The starting design was a 67-residue minibinder set against a type II toxin-antitoxin system MqsA family antitoxin from Ensifer.

Target sequence: MTCPYCGRGTLVRDTRDVPYVYRGVGILIEKVAGRFCNECNEVVPDDTDGRRIIKAMLELKKKVDTEKVDPRFITTVREKLHLGQKEAEELFGGGINSFSRYETGESKPPLSLVKLFCILNLHPELLIEVRSGCPTLPEE

Starting design: NEAARRALRRSIRLAQNNIRFQIIMLIFRIREGRRSGNPITREEIEEAVDILKNLFEILQQLERELQ

Two binder helices formed the interface. On the first, Ser11 and Leu14 lay against a target strand around Tyr20, Arg13 paired with target Glu42, and Phe21 rested on a target helix between Asp47 and Ile54. The second ran past target Met57, Leu58 and Lys61 toward Tyr22. All structures and binding effects described here were predicted by computation, and none was measured.

## Round 1

Leucine 14 was changed to valine, glutamine 61 to arginine and glutamate 65 to aspartate. Leu14 had packed against target Val18 and Tyr20, Gln61 against target Tyr22 and Arg23, and Glu65 had grazed that arginine. Predicted affinity came out sharply down, with no reliable bound arrangement. Valine may have been too short to reach the strand, but the three effects could not be separated.

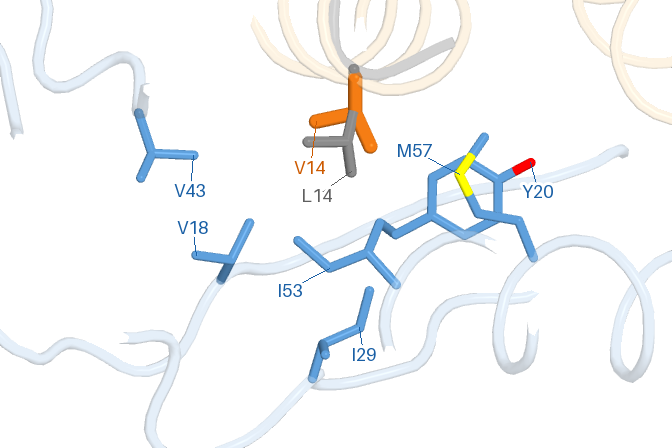
Leucine 14 to valine, overlaid on the earlier pose, with the old side chain gray, the new one orange and target residues, including Val18 and Tyr20, blue. These views use one predicted model apiece and draw its polar contacts as dashes; only those that persist from model to model count as bonds in the text.

## Round 2

Serine 11, which sat against target Tyr20 and hydrogen-bonded to the backbone of target Val21, was changed to isoleucine. Basically, this pushed predicted binding far downward, and the binder could not be placed with confidence. Isoleucine has no hydroxyl for that bond, and its branched bulk probably crowded the strand.

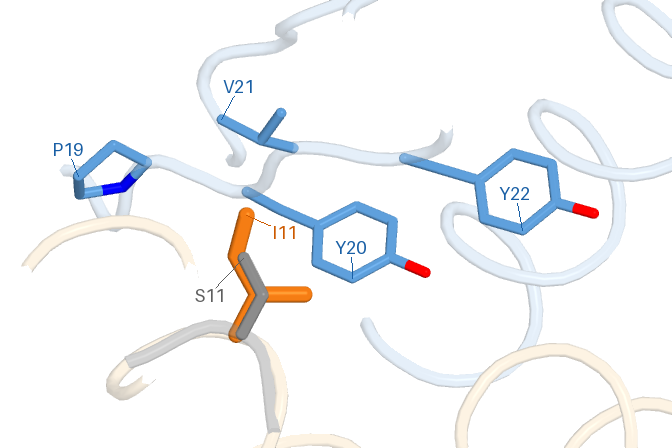
Serine 11 to isoleucine, overlaid on the earlier pose beside target Tyr20 and Val21.

## Round 3

Arginine 10 was changed to glycine and phenylalanine 21 to tryptophan. Arg10 had touched target Pro19 and Glu42, while Phe21 had covered target Asp47, Gly50, Arg51 and Ile54. The pair was expected to raise affinity and was carried forward. Gly10 only brushed target Glu42, Trp21 kept just target Asp47 and Gly50, and binder Glu65 gained a hydrogen bond to the backbone of target Arg23. The thinner contacts at the changed positions did not explain the gain.

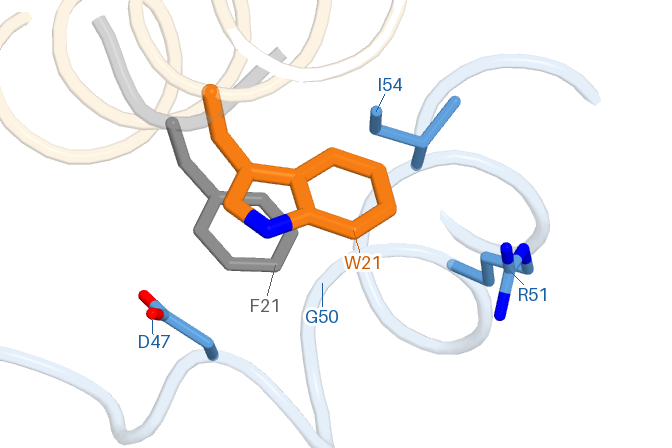
Phenylalanine 21 to tryptophan, with target Asp47, Gly50, Arg51 and Ile54.

## Round 4

Tryptophan 21, resting on target Asp47 and Gly50, was changed back to phenylalanine. Introduced into this binder, the change was a predicted improvement and was kept. The smaller ring regained target Arg51 and Ile54, suggesting a better fit to the helix. Binder Arg20 also formed a salt bridge with target Asp47, while Asn54 left target Leu58. Only Gly10 now differed from the start, so it accounted for the net gain.

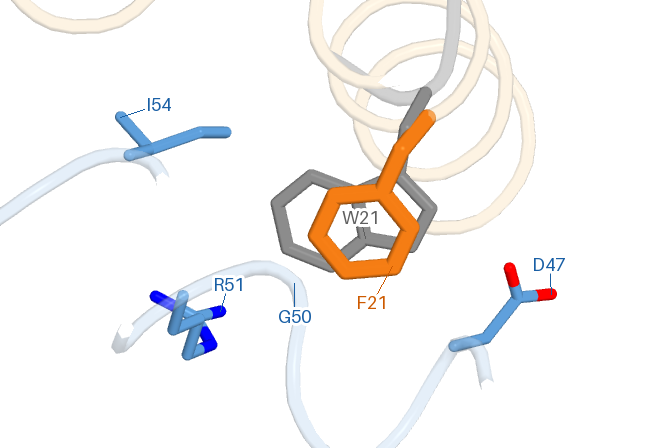
Tryptophan 21 to phenylalanine, with target Asp47, Gly50, Arg51 and Ile54.

## Round 5

This round changed leucine 14 to valine, phenylalanine 21 to histidine and isoleucine 58 to glutamate. Leu14 had contacted target Tyr20, Ile53 and Met57, Phe21 its helical patch, and Ile58 target Tyr22, Met57 and Lys61. With these changes, computed affinity fell steeply and no dependable pose emerged. Shrinking one hydrophobic contact while making two others polar probably removed too much packing at once.

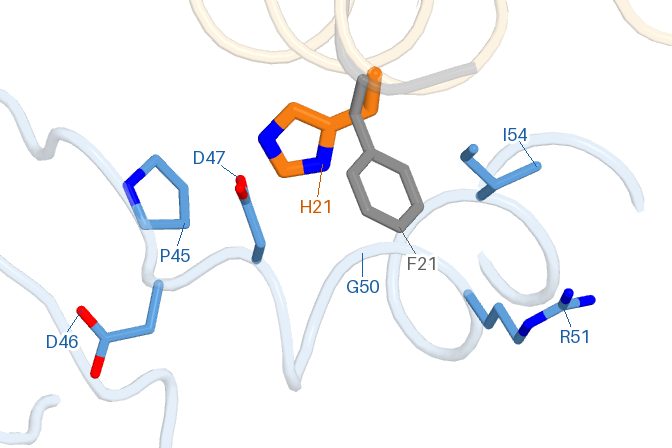
Phenylalanine 21 to histidine, overlaid on the earlier pose near target Asp47, Arg51 and Ile54.

## Round 6

Arginine 13 was changed to leucine, phenylalanine 21 to glutamine and leucine 55 to valine. Arg13 had engaged target Tyr5 and Glu42, Phe21 its usual patch, and Leu55 target Ile54 and Leu58. The prediction flagged affinity as down. Leu13 kept both neighbours without the salt bridge, Gln21 only skimmed the surface, and Val55 lost target Leu58. Binder Arg20 also lost its bridge. Any of these losses could have contributed.

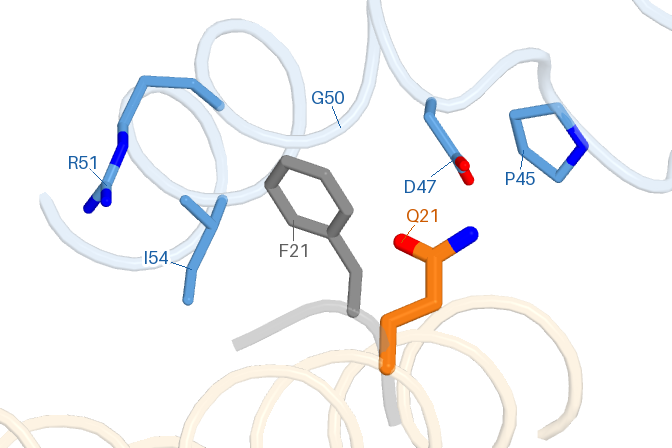
Phenylalanine 21 to glutamine, near target Pro45, Asp47 and Gly50.

## Round 7

Isoleucine 24, which had no lasting contact with the target, was changed to arginine. In short, this moved predicted binding upward, giving a new best design so far. Arg24 formed a salt bridge with target Asp47, replacing the one from binder Arg20. Position 24 may have offered a better approach to that carboxylate.

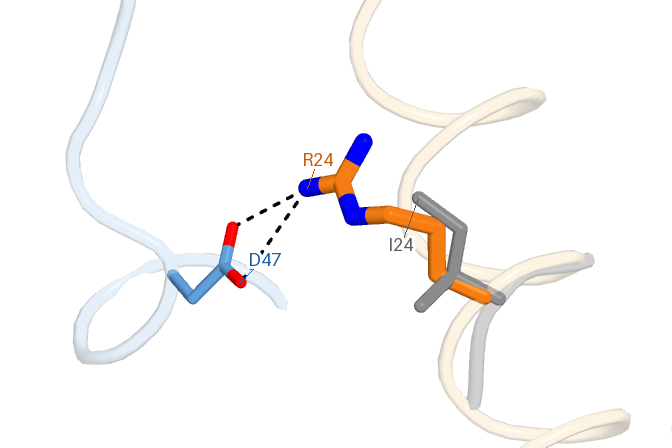
Isoleucine 24 to arginine, with target Asp47.

## Round 8

The changes were arginine 13 to lysine, leucine 62 to glutamate and glutamate 65 to lysine. Arg13 had lain against target Tyr5 and bridged to Glu42, while the other two had lightly touched the target stretch from Tyr20 to Gly24. Together they were expected to lower affinity greatly, and no trustworthy pose was found. Losing arginine's broad charged group or placing a carboxylate beside the strand might have been responsible.

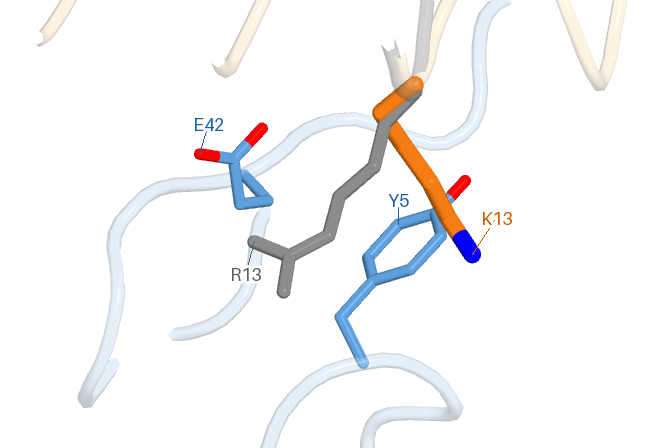
Arginine 13 to lysine, overlaid on the earlier pose with target Tyr5 and Glu42.

## Round 9

Asparagine 17 was changed to alanine, asparagine 18 to methionine and phenylalanine 28 to arginine. Asn17 had hydrogen-bonded to target Tyr5 and touched Pro45, Asn18 had faced target Ile53, Ile54 and Met57, and Phe28 had no steady partner. In this binder, the set was an improvement for modelled binding and was carried forward.

Ala17 kept only target Pro45, Met18 added target Gly50 to its neighbours, and Arg28 stayed off the interface. Binder Ile51 also reached target Ile54. Methionine plausibly suited this hydrophobic patch better than a polar amide, though no variant tested it alone.

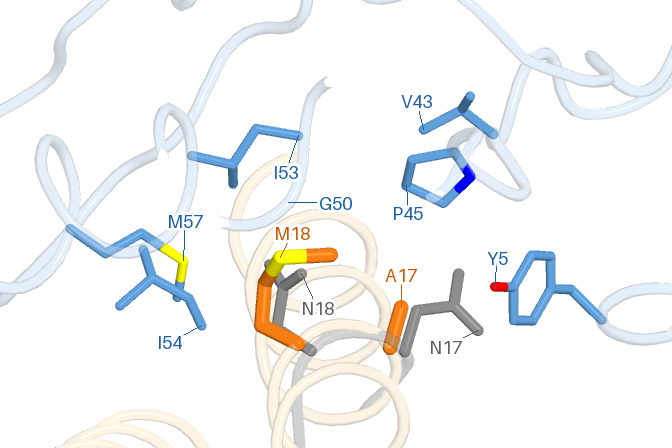
Asparagine 18 to methionine and asparagine 17 to alanine, near target Tyr5, Pro45, Ile53, Ile54 and Met57.

## Round 10

Asparagine 54, hydrogen-bonded to target Lys61, was changed to glutamate. With this change, predicted affinity stayed about where it was, and the round 9 design remained the best so far. Glu54 made a salt bridge to that lysine and touched target Leu58, perhaps trading one polar contact for another of similar worth.

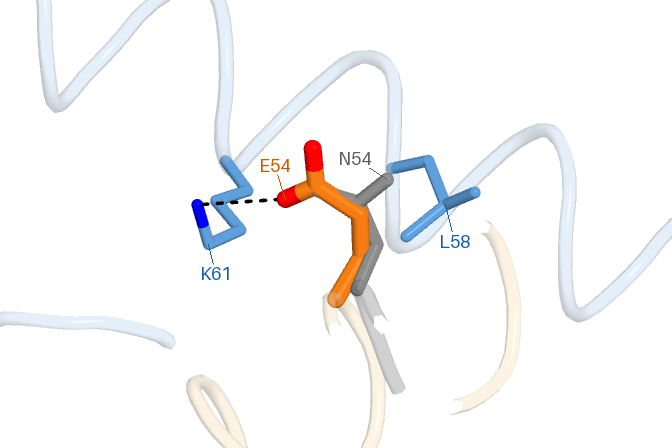
Asparagine 54 to glutamate, with target Leu58 and Lys61.

## Round 11

Isoleucine 58 was changed to leucine and glutamate 65 to aspartate. Ile58 had packed against target Tyr22, Met57 and Lys61, and Glu65 against target Glu106. Computed affinity registered as essentially flat, and neither change was kept. The new leucine held the same three partners, apparently an adequate substitute, while Asp65 only grazed target Arg23.

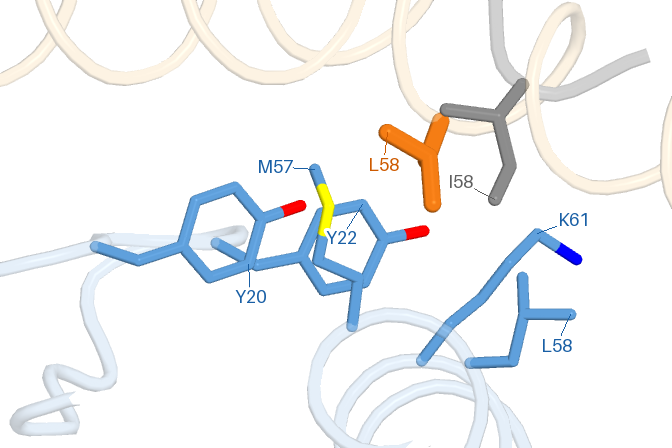
Isoleucine 58 to leucine, among target Tyr22, Met57 and Lys61.

## Round 12

This round changed asparagine 1 to serine, glutamate 57 to glycine and leucine 62 to lysine. Asn1 had no regular contact, Glu57 had a salt bridge with target Lys61, and Leu62 had brushed target Val21 and Tyr22. Overall, the changes pushed predicted binding downward.

Lys62 reached target Tyr20 and hydrogen-bonded to the Val21 backbone, but Gly57 lost the bridge. Binder Ile58 also left target Met57, and Gln61 left target Tyr22. Glycine may have loosened the helix as well, though its effect was not isolated.

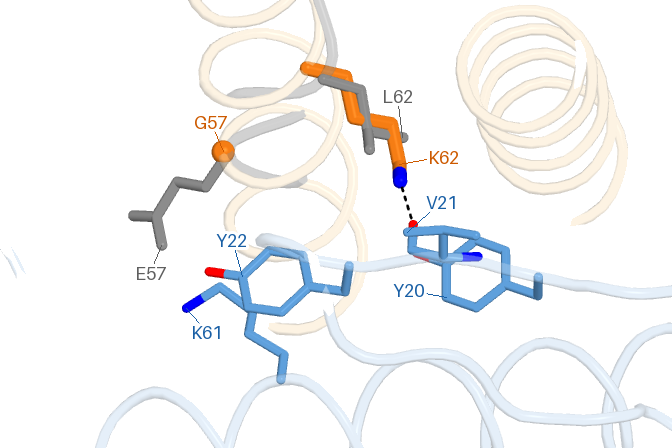
Leucine 62 to lysine and glutamate 57 to glycine, with target Tyr20, Val21, Tyr22 and Lys61.

## Round 13

Glutamine 61 was changed to threonine. It had lain against target Tyr22 and Arg23 and hydrogen-bonded to the backbone of target Glu106. The change was expected to leave affinity roughly intact and was not retained. Thr61 kept the packing without the bond, and binder Leu62 settled onto target Tyr22, so the bond was probably minor or compensated.

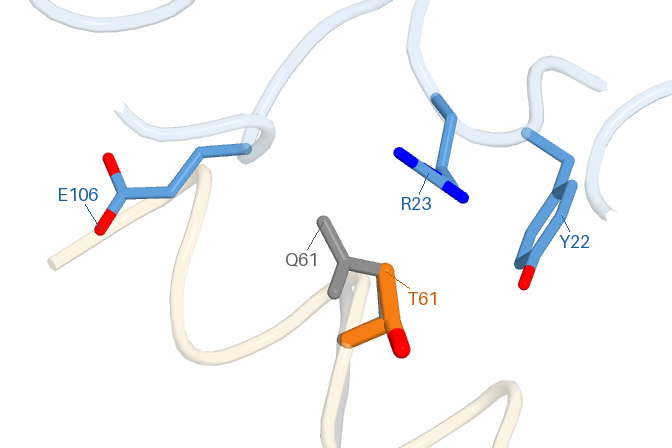
Glutamine 61 to threonine, with target Tyr22, Arg23 and Glu106.

## Round 14

Glutamate 65, which lay against target Glu106, was changed to lysine. Introduced alone, this was about neutral for predicted binding and was set aside. Lys65 made only glancing contact with target Arg23. Its tolerance here suggested that the drop in round 8 owed more to the other two changes.

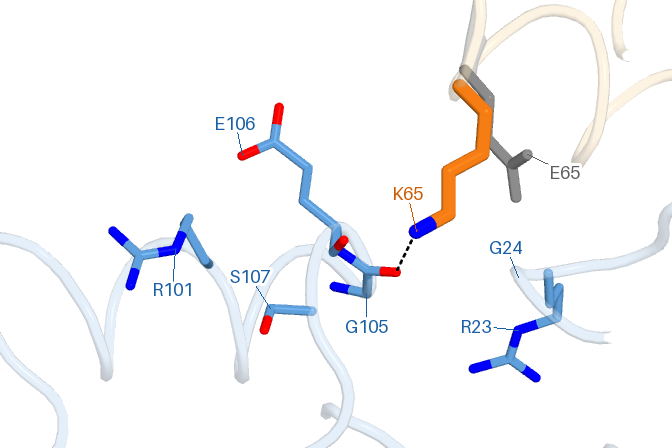
Glutamate 65 to lysine, near target Arg23 and Glu106.

## Round 15

Asparagine 54, the hydrogen-bond partner of target Lys61, was changed to glutamine. With the longer amide, modelled affinity held about level, so asparagine stayed. Gln54 leaned on target Leu58 and Lys61 without the bond, and the added packing may have offset that loss.

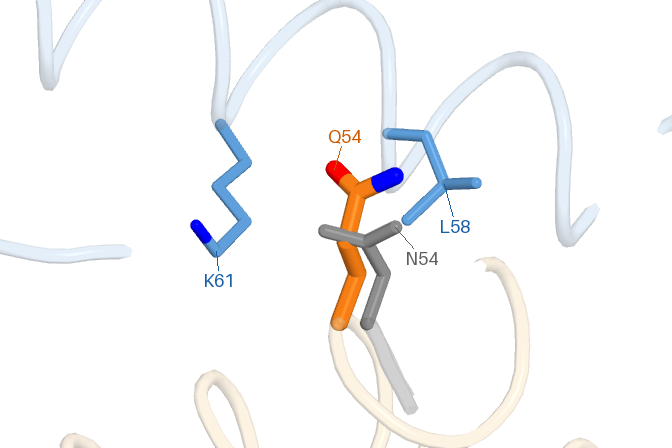
Asparagine 54 to glutamine, with target Leu58 and Lys61.

## Round 16

Glutamate 57, salt-bridged to target Lys61, was changed to aspartate. The affinity prediction came back roughly flat, and glutamate stayed. The shorter Asp57 scarcely reached the lysine. The bridge therefore seemed dispensable, making its loss alone an unlikely explanation for round 12.

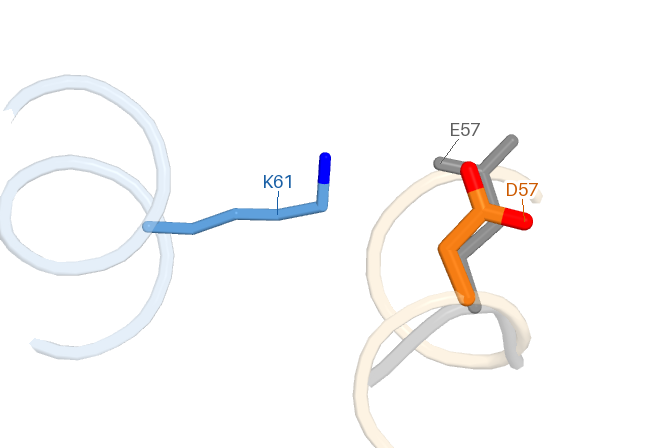
Glutamate 57 to aspartate, with target Lys61.

## Round 17

The changes were isoleucine 58 to glutamate, leucine 62 to valine and glutamate 65 to aspartate. Ile58 had contacted target Tyr22, Met57 and Lys61, Leu62 had skimmed the strand, and Glu65 had touched target Glu106. Basically, the set moved predicted binding nowhere and was not adopted.

Glu58 kept the packing and hydrogen-bonded to target Tyr20, which may have offset the cost of its charge. Val62 remained marginal, and Asp65 bonded to the backbone of target Arg23. Glutamate at 58, also present in round 5, was thus tolerable in this setting.

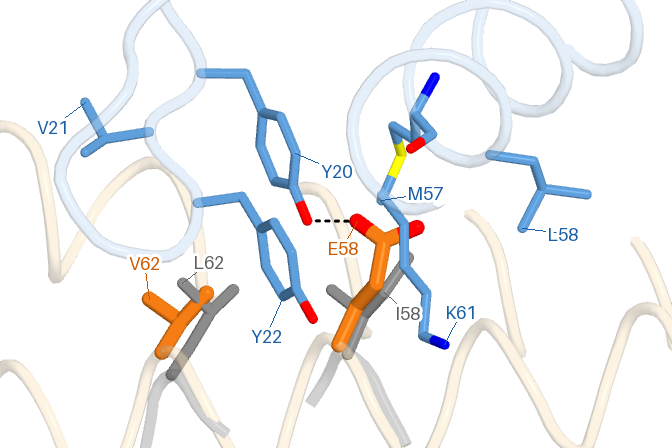
Isoleucine 58 to glutamate and leucine 62 to valine, near target Tyr20, Tyr22, Met57 and Lys61.

## Round 18

Alanine 15, just within reach of target Met57, was changed to valine. This was expected to leave affinity much the same, and alanine stayed. Val15 packed against target Tyr20 and Met57, and the contacts did not reveal why that brought no gain.

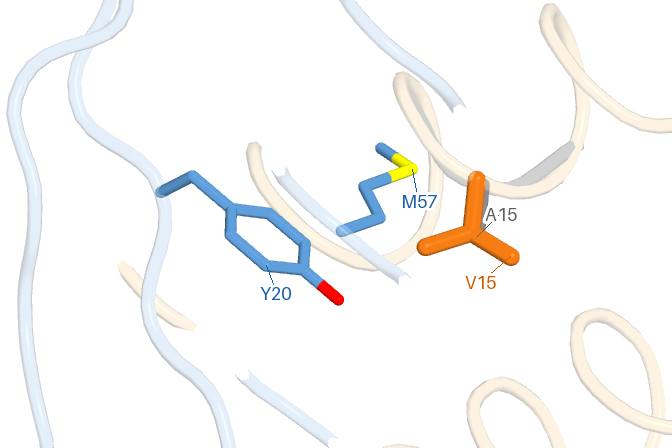
Alanine 15 to valine, with target Tyr20 and Met57.

## Round 19

Asparagine 1 was changed to serine, isoleucine 51 to threonine and asparagine 54 to glutamine. Asn1 had no steady partner, Ile51 had touched target Ile54 and Leu58, and Asn54 had bonded to target Lys61. Introduced together, these were about neutral for computed binding and were not kept. Ser1 grazed target Ile96 and Thr51 held only target Ile54, while Gln54 picked up target Leu58, possibly compensating.

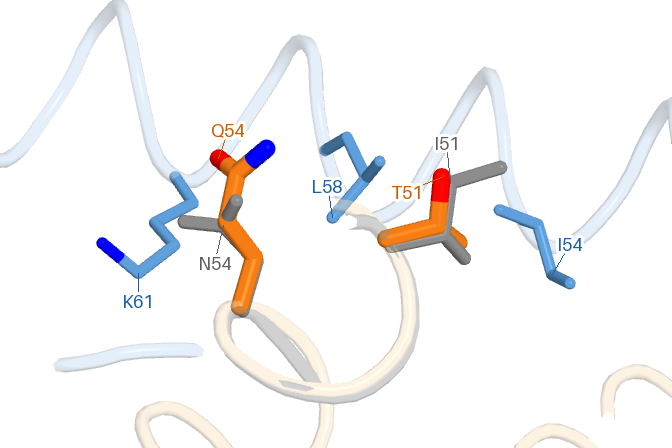
Asparagine 54 to glutamine and isoleucine 51 to threonine, with target Ile54, Leu58 and Lys61.

## The best design overall

The round 9 design ranked highest, with a confidently modelled interface and far better predicted binding than the start. It carried arginine 10 to glycine, asparagine 17 to alanine, asparagine 18 to methionine, isoleucine 24 to arginine and phenylalanine 28 to arginine.

Final design: NEAARRALRGSIRLAQAMIRFQIRMLIRRIREGRRSGNPITREEIEEAVDILKNLFEILQQLERELQ

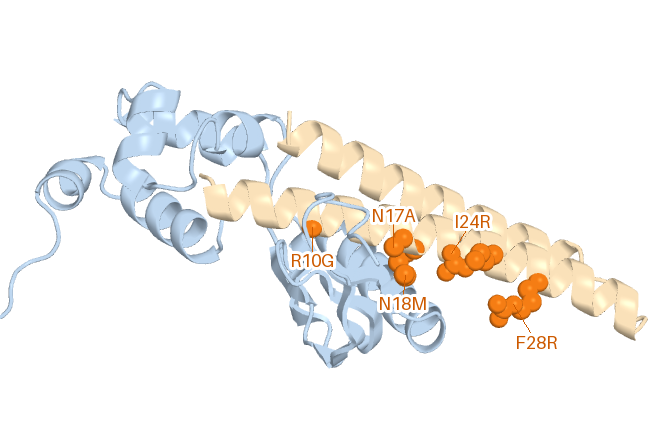
The final complex, with the target pale blue, the binder pale orange and side chains differing from the start as orange spheres.

## What this target wants

The predictions favored an interface carried by the binder's first helix. Its hydrophobic centre was Leu14, Met18 and Phe21, covering target Tyr20 and the helical face around Gly50, Ile53, Ile54 and Met57. Around it, they favored a small hydrogen-bonding serine at 11 for the target Val21 backbone, arginines at 13 and 24 for target Glu42 and Asp47, and glycine over arginine at 10. Support for positions 13, 14 and 18 came only from combined changes.

The second helix covered target Tyr22, Met57, Leu58 and Lys61 with looser requirements. Binder position 58 accepted several side chains able to keep its packing, and the polar alternatives tried alone at 54, 57, 61 and 65 made little predicted difference.

The predictions argued against bulky isoleucine at binder position 11, tryptophan in place of phenylalanine at 21, and weakening several hydrophobic contacts together. Valine at 14, polar residues at 21, replacements for Arg13, glycine at 57 and a charge at 62 appeared only in combinations predicted to bind worse, so each warranted caution without bearing the blame alone.